Scientist: The target is a bacterial rubredoxin-like domain-containing protein: MWYCRVCGLEYDYSPWGGDERTPDHSICECCGIEFGYEDHTISSTRNYRQQWLSAGSKWFDPKRRPNNWDVSSQLGQVPISYR

The starting antibody Fv, numbered sequentially along each chain, is: VH: EVQLVESGGGLIQPGGSLRLSCAASGLTIEDYPISWVRQAPGKGLEWVSVILDDGSTYYADSVKGRFTISRDNSKNTLYLQMNSLRAEDTAVYYCARLSQVRNSWGQGTLVTVSS VL: DIQMTQSPSSLSASVGDRVTITCQASQDIGRKLNWYQQKPGKAPKLLIYDASRLETGVPSRFSGSGSGTDFTFTISSLQPEDIATYYCQQSYGYPRTFGQGTRLEIK

In silico complex, binder last:
């Protein structure tokens, strides 16, 4: 399984490719980051996360949000190197 | 609020050089890819260059080898160094955050290359 | 570089008309296609991203469709304030190339 660098949303494919260097430029359903735009570095990833959390951690596509969703639990899935 | 303000445009002879600046506020340019996009008078938009958050740079074929994008993180400012200027480089130059979700443009600065 | 070809280059229509603009990519770009509106003297404004998603605050008369190489932008009922030049742009890779534009005028 693979995880969004910003919000920890789980994906069944790698948005950054097998080499973690070939982003597909799709948009995370949860935090709205474009993979390969503002999430290349720890600094840019943390900056986007902070802004997203400050705005209330709203889902980019609200129809995709699970009913019992918990942001703190999902953030625990963020890859350690991007925390 | 994000603001991008271009400056440094002007009139230059063919073969000359010019450096454009894009001053940013409301974001830290180190963390955001910022692009240059140009538009010749009466013509369409042409993507020119980007510097990514990781420092990687990309250029349109029409400017490769002549233009260099860079940034000074301490001044929160993006630059476009334009060398070997040609008449076809005459355009309004915009700096822009071209995220699909968070799109921001400056007002543009005019570069005129008179031959 | 990925080439983006827009059609038509200019278009005249009456208020209330359905307007359709097309954009063709030189390779498969999935859904990585944006549509911009530009009024004279102004910076471009993003209307549609990811082929079909409306940007916040964009009226519902604007829509986009397509995937792969062929994309369509539609105004369902033209309003006077929609007079502008429209551009497609691919966001699949770098350089993030634009189409040549479509100038929309009132008949």
């Amino acid at each position: 399984m693979w995880y969004c660098r910003v919000c920890g949303l789980e994906y069944d494919y790698s948005p950054w490719g097998g080499d973690e260097r070939t982003p597909d430029h799709s948009i995370c359903e949860c935090c709205g980051i474009e993979f390969g735009y503002e999430d290349h570095t720890i600094s840019s990833t943390r900056n986007y996360r902070q802004q997203w959390l400050s705005a209330g951690s709203k889902w980019f596509d609200p129809k995709r949000r699970p009913n019992n969703w918990d942001v703190s639990s999902q953030l625990g899935q963020v890859p350690i190197s991007y925390r | 609020e994000v603001q991008l303000v271009e400056s440094g445009g002007g009139l230059i002879q063919p073969g000359g050089s010019l450096r454009l600046s894009c001053a940013a506020s409301g974001l830290t340019i180190e963390d955001y890819p910022i692009s240059w996009v140009r538009q010749a008078p009466g013509k369409g938009l042409e993507w020119v260059s980007v510097i990514l958050d990781d420092g990687s740079t990309y250029y349109a074929d029409s400017v490769k080898g002549r233009f260099t994008i860079s940034r000074d993180n301490s001044k929160n400012t993006l630059y476009l160094q334009m060398n070997s200027l040609r008449a076809e480089d005459t355009a309004v130059y915009y700096c822009a955050r071209l995220s699909q979700v968070r799109n921001s443009w400056g007002q543009g600065t005019l570069v005129t290359v008179s031959s | 570089d990925i080439q983006m070809t827009q059609s038509p280059s200019s278009l005249s229509a009456s208020v209330g008309d359905r307007v359709t603009i097309t954009c063709q990519a030189s390779q498969d770009i999935g859904r990585k296609l944006n549509w911009y509106q530009q009024k004279p003297g102004k910076a471009p404004k993003l209307l549609i991203y990811d082929a079909s998603r409306l940007e916040t605050g964009v009226p519902s008369r604007f829509s986009g469709s397509g995937s792969g190489t062929d994309f369509t932008f539609t105004i369902s009922s033209l309003q006077p304030e929609d007079i502008a030049t429209y551009y497609c742009q691919q966001s699949y890779g770098y350089p993030r190339t634009f189409g040549q534009g479509t100038r929309l005028e009132i008949k």

Colleague: The structures and binding effects here are model predictions, so experiments might show something different.

Scientist: VL R96, in CDR-L3, forms a salt bridge with target E34, hydrogen-bonds to H25 and rests against Y37. What does VL R96->T do?

Colleague: Predicted binding is greatly reduced, so the starting design remains our reference. The mutant has no reliable pose. Threonine is short and neutral, and probably cannot replace arginine's reach or its pairing with target E34.

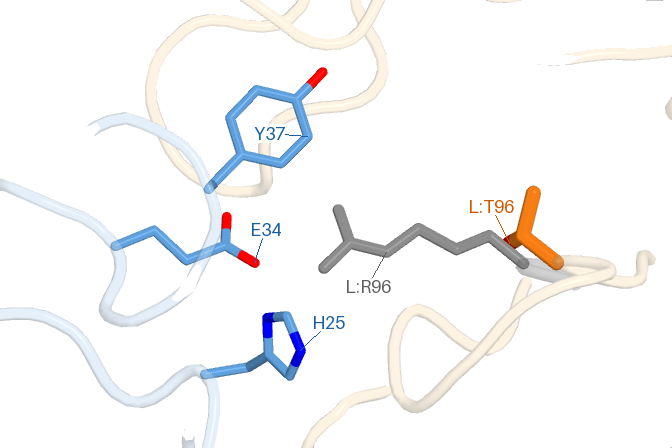
VL R96->T beside target H25, E34 and Y37, with the old side chain gray, the new one orange and target residues blue. Only one of the repeated predictions is pictured each time, with dashes for its possible hydrogen bonds; a bond that most other predictions lack is treated as absent in the text.

Scientist: And VH Y32->W? This CDR-H1 tyrosine lies against target E38 and hydrogen-bonds to N47 and Q51.

Colleague: That mutant ranks far worse and is dropped. It cannot be placed on the target with confidence, but the larger indole may simply not fit.

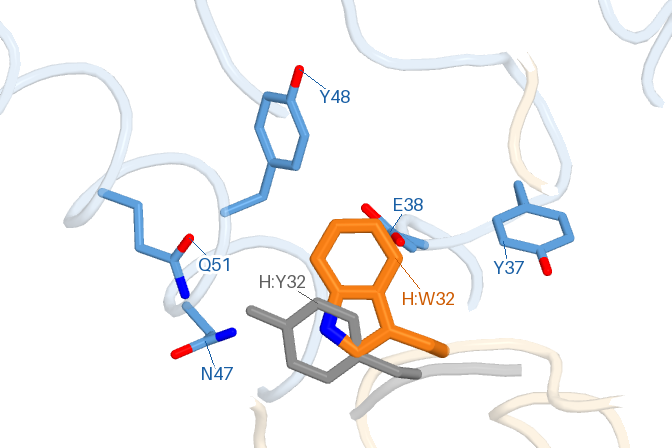
VH Y32->W, laid onto the reference pose, near target E38, N47 and Q51.

Scientist: In CDR-H2, VH D53 touches target E38 and hydrogen-bonds to H40, S44 and the backbone of D39 and H40. What about VH D53->N?

Colleague: Predicted binding is essentially unchanged, and aspartate stays. Asparagine still touches target H40 and bonds to S44, and now bonds to the Y37 backbone. Several hydrogen bonds disappear, some in CDR-H1, but gains such as a salt bridge from VH R102 to target E38 may compensate.

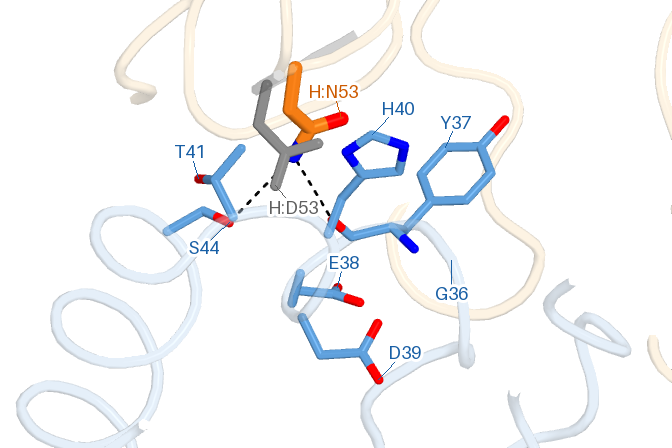
VH D53->N among target Y37, E38, D39, H40 and S44.

Scientist: VH V101, in CDR-H3, sits against target I27 and F60. How does VH V101->T fare?

Colleague: It ranks about level with the reference, which stands. Threonine keeps only the target F60 contact, and elsewhere backbone bonds to target Y37 and a salt bridge to E38 are lost. The contacts don't explain why this costs so little.

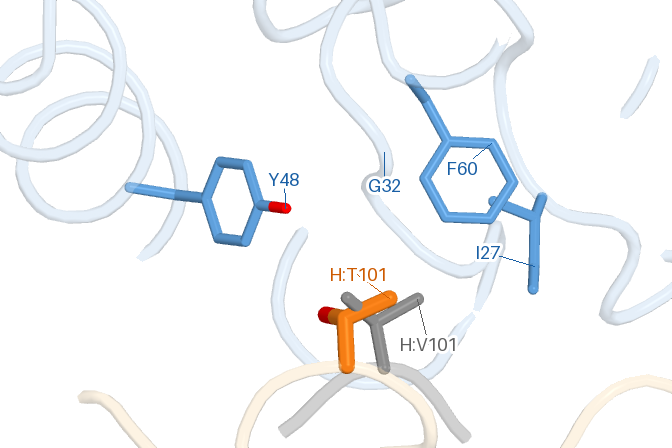
VH V101->T near target I27 and F60.

Scientist: Nearby, VH S99 lies against target Y37 and bonds to it through its own backbone. What happens with VH S99->M?

Colleague: Computed binding goes down sharply, so serine stays. No dependable pose emerges. Possibly the loop runs too close to target Y37 to accommodate a long side chain.

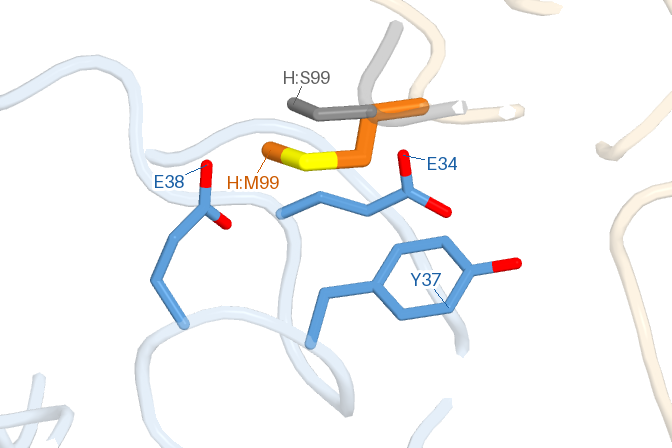
VH S99->M beside target E34, Y37 and E38.

Scientist: VH D31, in CDR-H1, touches and hydrogen-bonds to target S43 and S44, on a helix. What does VH D31->F give?

Colleague: Predicted binding is improved, and this mutant becomes the reference. Phenylalanine spreads across target S43, S44 and N47. The aspartate's hydrogen bonds go, as does one from VH D53 to target D39. A broad ring covering the helix is probably worth more than polar bonds that compete with water.

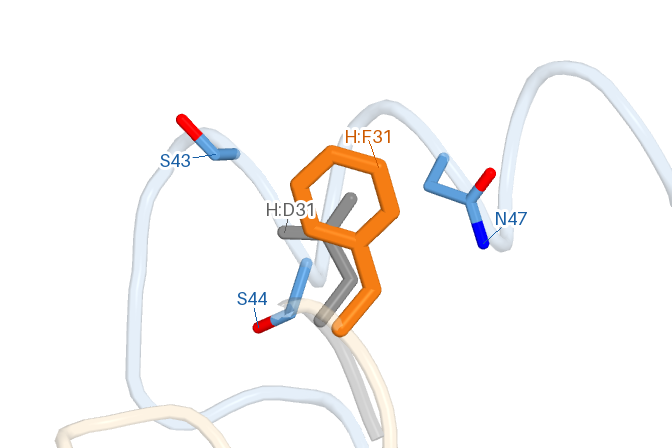
VH D31->F at target S43, S44 and N47.

Scientist: VL R53, in CDR-L2, only grazes target F60 and D61. And VL R53->H?

Colleague: The ranking hardly moves, and arginine is retained. Histidine makes no lasting target contact, which suggests this edge position contributes little.

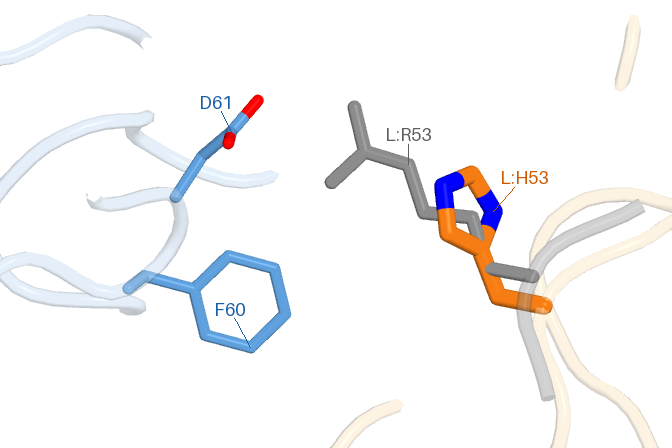
VL R53->H near target F60 and D61.

Scientist: What about VH F31->S, replacing the ring that covers target S43, S44 and N47?

Colleague: It underperforms in silico, so phenylalanine stays. Serine reaches target S44 and N47 but not S43, and VH S99 loses its backbone bond to target Y37. The small side chain likely covers too little of the helix.

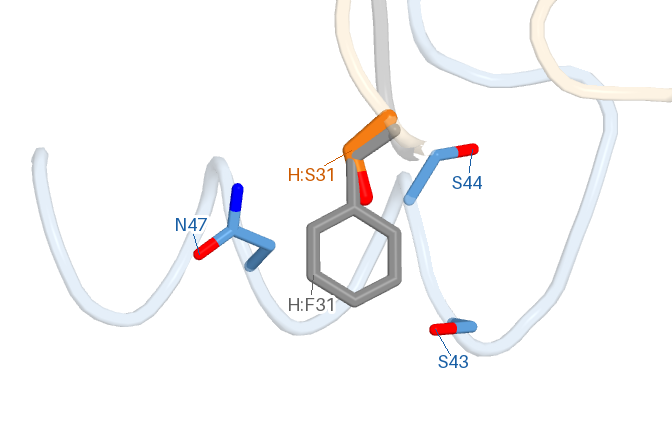
VH F31->S beside target S43, S44 and N47.

Scientist: How does VH V101->I compare, at the valine contacting target I27 and F60?

Colleague: Predicted binding is about the same, and valine remains. Isoleucine keeps both contacts and adds target G32. Together with the threonine result, this suggests the site accepts various beta-branched side chains.

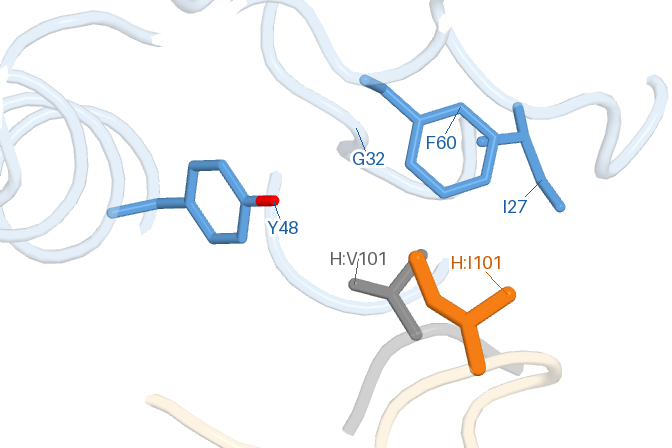
VH V101->I among target I27, G32 and F60.

Scientist: VL Y92, in CDR-L3, just brushes target H25. What comes of VL Y92->I?

Colleague: Computed binding goes up, and the substitution joins VH F31 in the reference. The VL I92 backbone hydrogen-bonds to target H25, and VH R102 engages target Y48, while VH P33 leaves target E38. Removing the ring may let the loop settle more comfortably.

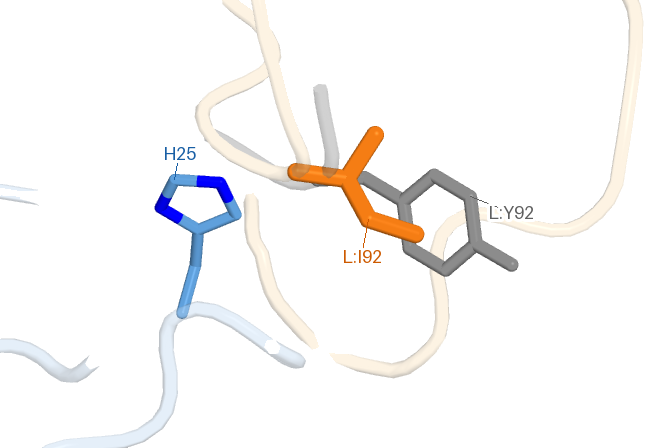
VL Y92->I next to target H25.

Scientist: Framework residue VL Y49 leans on target I27 and F60. What about VL Y49->I?

Colleague: It ranks much like the reference and isn't carried forward. Isoleucine scarcely reaches either residue, and VH Q100 loses its backbone bond to target E34. However, VL R53 now rests on target F60, perhaps making up the difference.

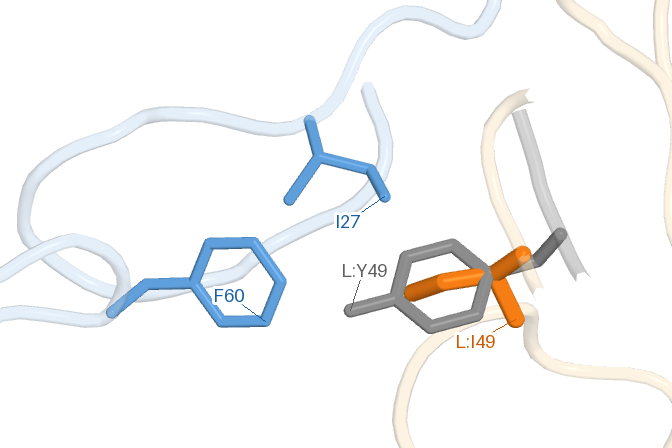
VL Y49->I near target I27 and F60.

Scientist: With VL I92 in place, VH F31 still covers target S43, S44 and N47. What does VH F31->S do in this background?

Colleague: Predicted binding is reduced, this time steeply, and phenylalanine is kept. Serine again misses target S43, though VH P33 and VH L52 gain contact with target E38 and H40, respectively. The ring seems to matter in both backgrounds, but the contacts don't account for the larger drop.

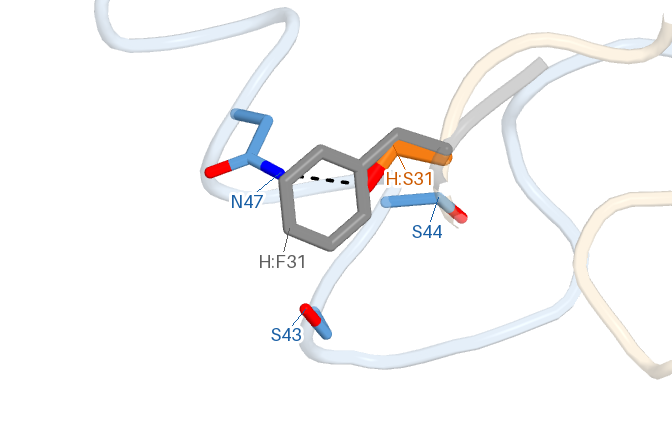
VH F31->S with target S43, S44 and N47.

Scientist: VH L52, in CDR-H2, makes only glancing contact with target H40 in the reference. And VH L52->V?

Colleague: The mutant ranks worse, so leucine stays. Valine actually sits against target H40, and VH R102 gains a salt bridge to target E38. Those contacts leave the decline unexplained.

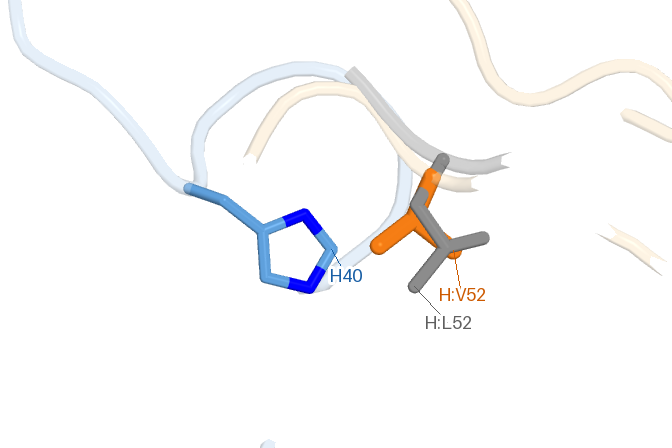
VH L52->V beside target H40.

Scientist: VH Y32 still touches target E38 and hydrogen-bonds to N47 and Q51. How does VH Y32->N do?

Colleague: It outperforms the reference in silico and takes its place. Asparagine hardly meets target E38, but VH R102 forms a salt bridge with that glutamate, and VL K32 bonds to target S26. Given the tryptophan result, a smaller residue here may leave its neighbors room to engage.

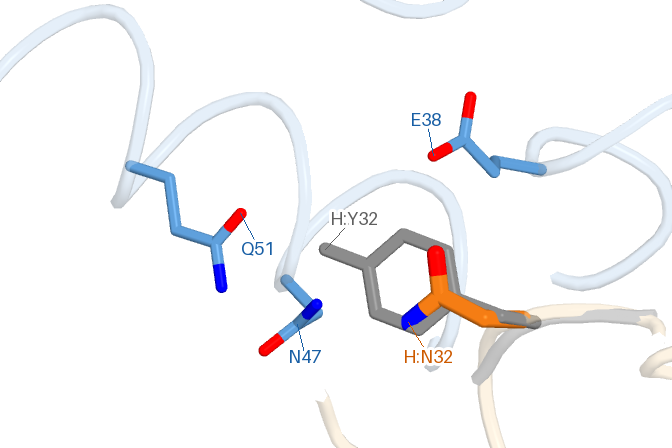
VH Y32->N near target E38, N47 and Q51.

Scientist: In this reference, VL I92 only skims target H25. What about VL I92->S?

Colleague: Computed binding holds roughly steady, and isoleucine remains. Serine skims target H25 too. VL K32 switches from target S26 to the D24 backbone, VL D50 meets target I27, and VH R97 loses its salt bridge. The earlier gain here may owe more to removing tyrosine than to adding isoleucine.

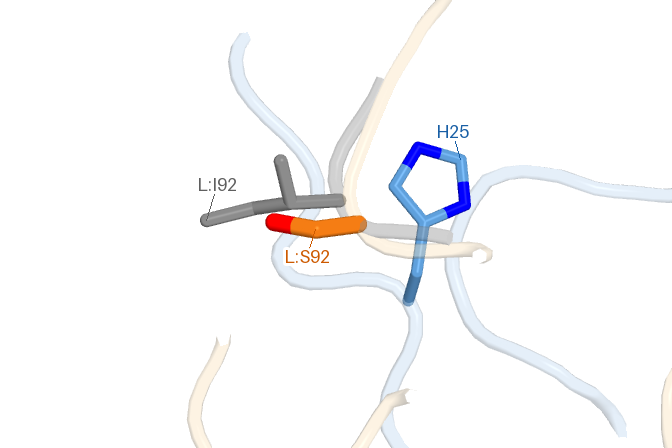
VL I92->S next to target H25.

Scientist: VL G30, in CDR-L1, has no consistent contact with the target. What does VL G30->K do?

Colleague: Predicted binding is effectively unchanged, so glycine stays. Lysine finds no stable partner either, presumably because the target is too distant.

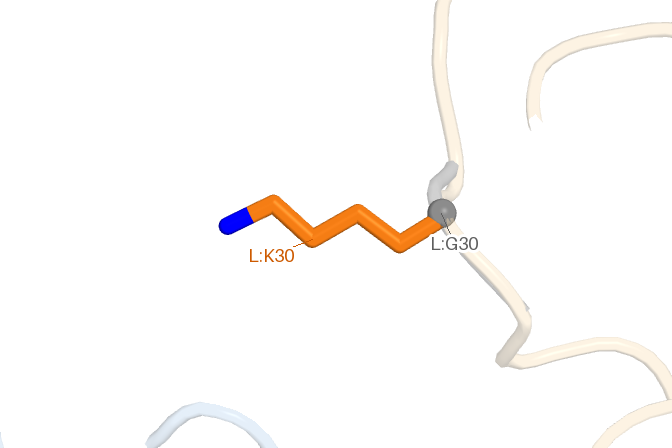
VL G30->K, with no target residue close enough to draw.

Scientist: Which design ranks best overall?

Colleague: The one carrying VH D31->F + VH Y32->N + VL Y92->I. It ranks far better than the start and has a confidently predicted interface: VH: EVQLVESGGGLIQPGGSLRLSCAASGLTIEFNPISWVRQAPGKGLEWVSVILDDGSTYYADSVKGRFTISRDNSKNTLYLQMNSLRAEDTAVYYCARLSQVRNSWGQGTLVTVSS VL: DIQMTQSPSSLSASVGDRVTITCQASQDIGRKLNWYQQKPGKAPKLLIYDASRLETGVPSRFSGSGSGTDFTFTISSLQPEDIATYYCQQSIGYPRTFGQGTRLEIK

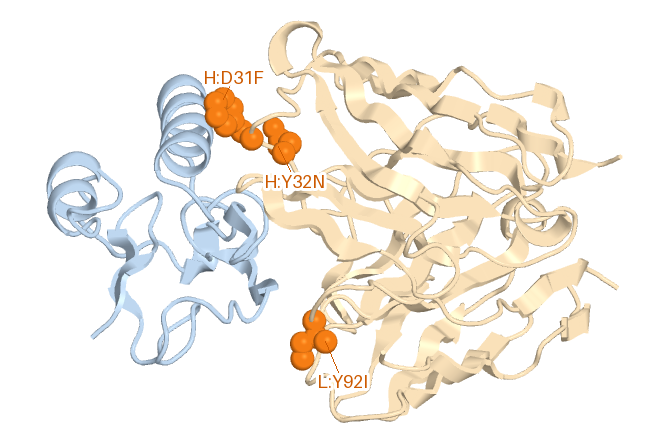
The final complex, with the target pale blue, the binder pale orange and side chains that differ from the start as orange spheres.

Scientist: So what does this target want from a binder?

Colleague: The predictions favor arginines facing its glutamates: VL R96 at target E34, and VH R97 and VH R102 at target E38, though only the first is probed by substitution. Target Y37 is held by the backbones of VH P33, VH L98 and VH S99, with small serine preferred to methionine at VH 99. VH Q100 bonds to target H25 and E34, and aspartate or asparagine at VH 53 suits target H40 and S44. The hydrophobic patch at target I27 and F60, met by VH V101 and VL Y49, tolerates some variation.

They also favor a broad ring at VH 31 against the helix, a compact residue at VH 32, leucine over valine at VH 52, and isoleucine or serine over tyrosine at VL 92. They argue against adding bulk at VH 32 or VH 99, shrinking VH 31, or giving up the arginine at VL 96.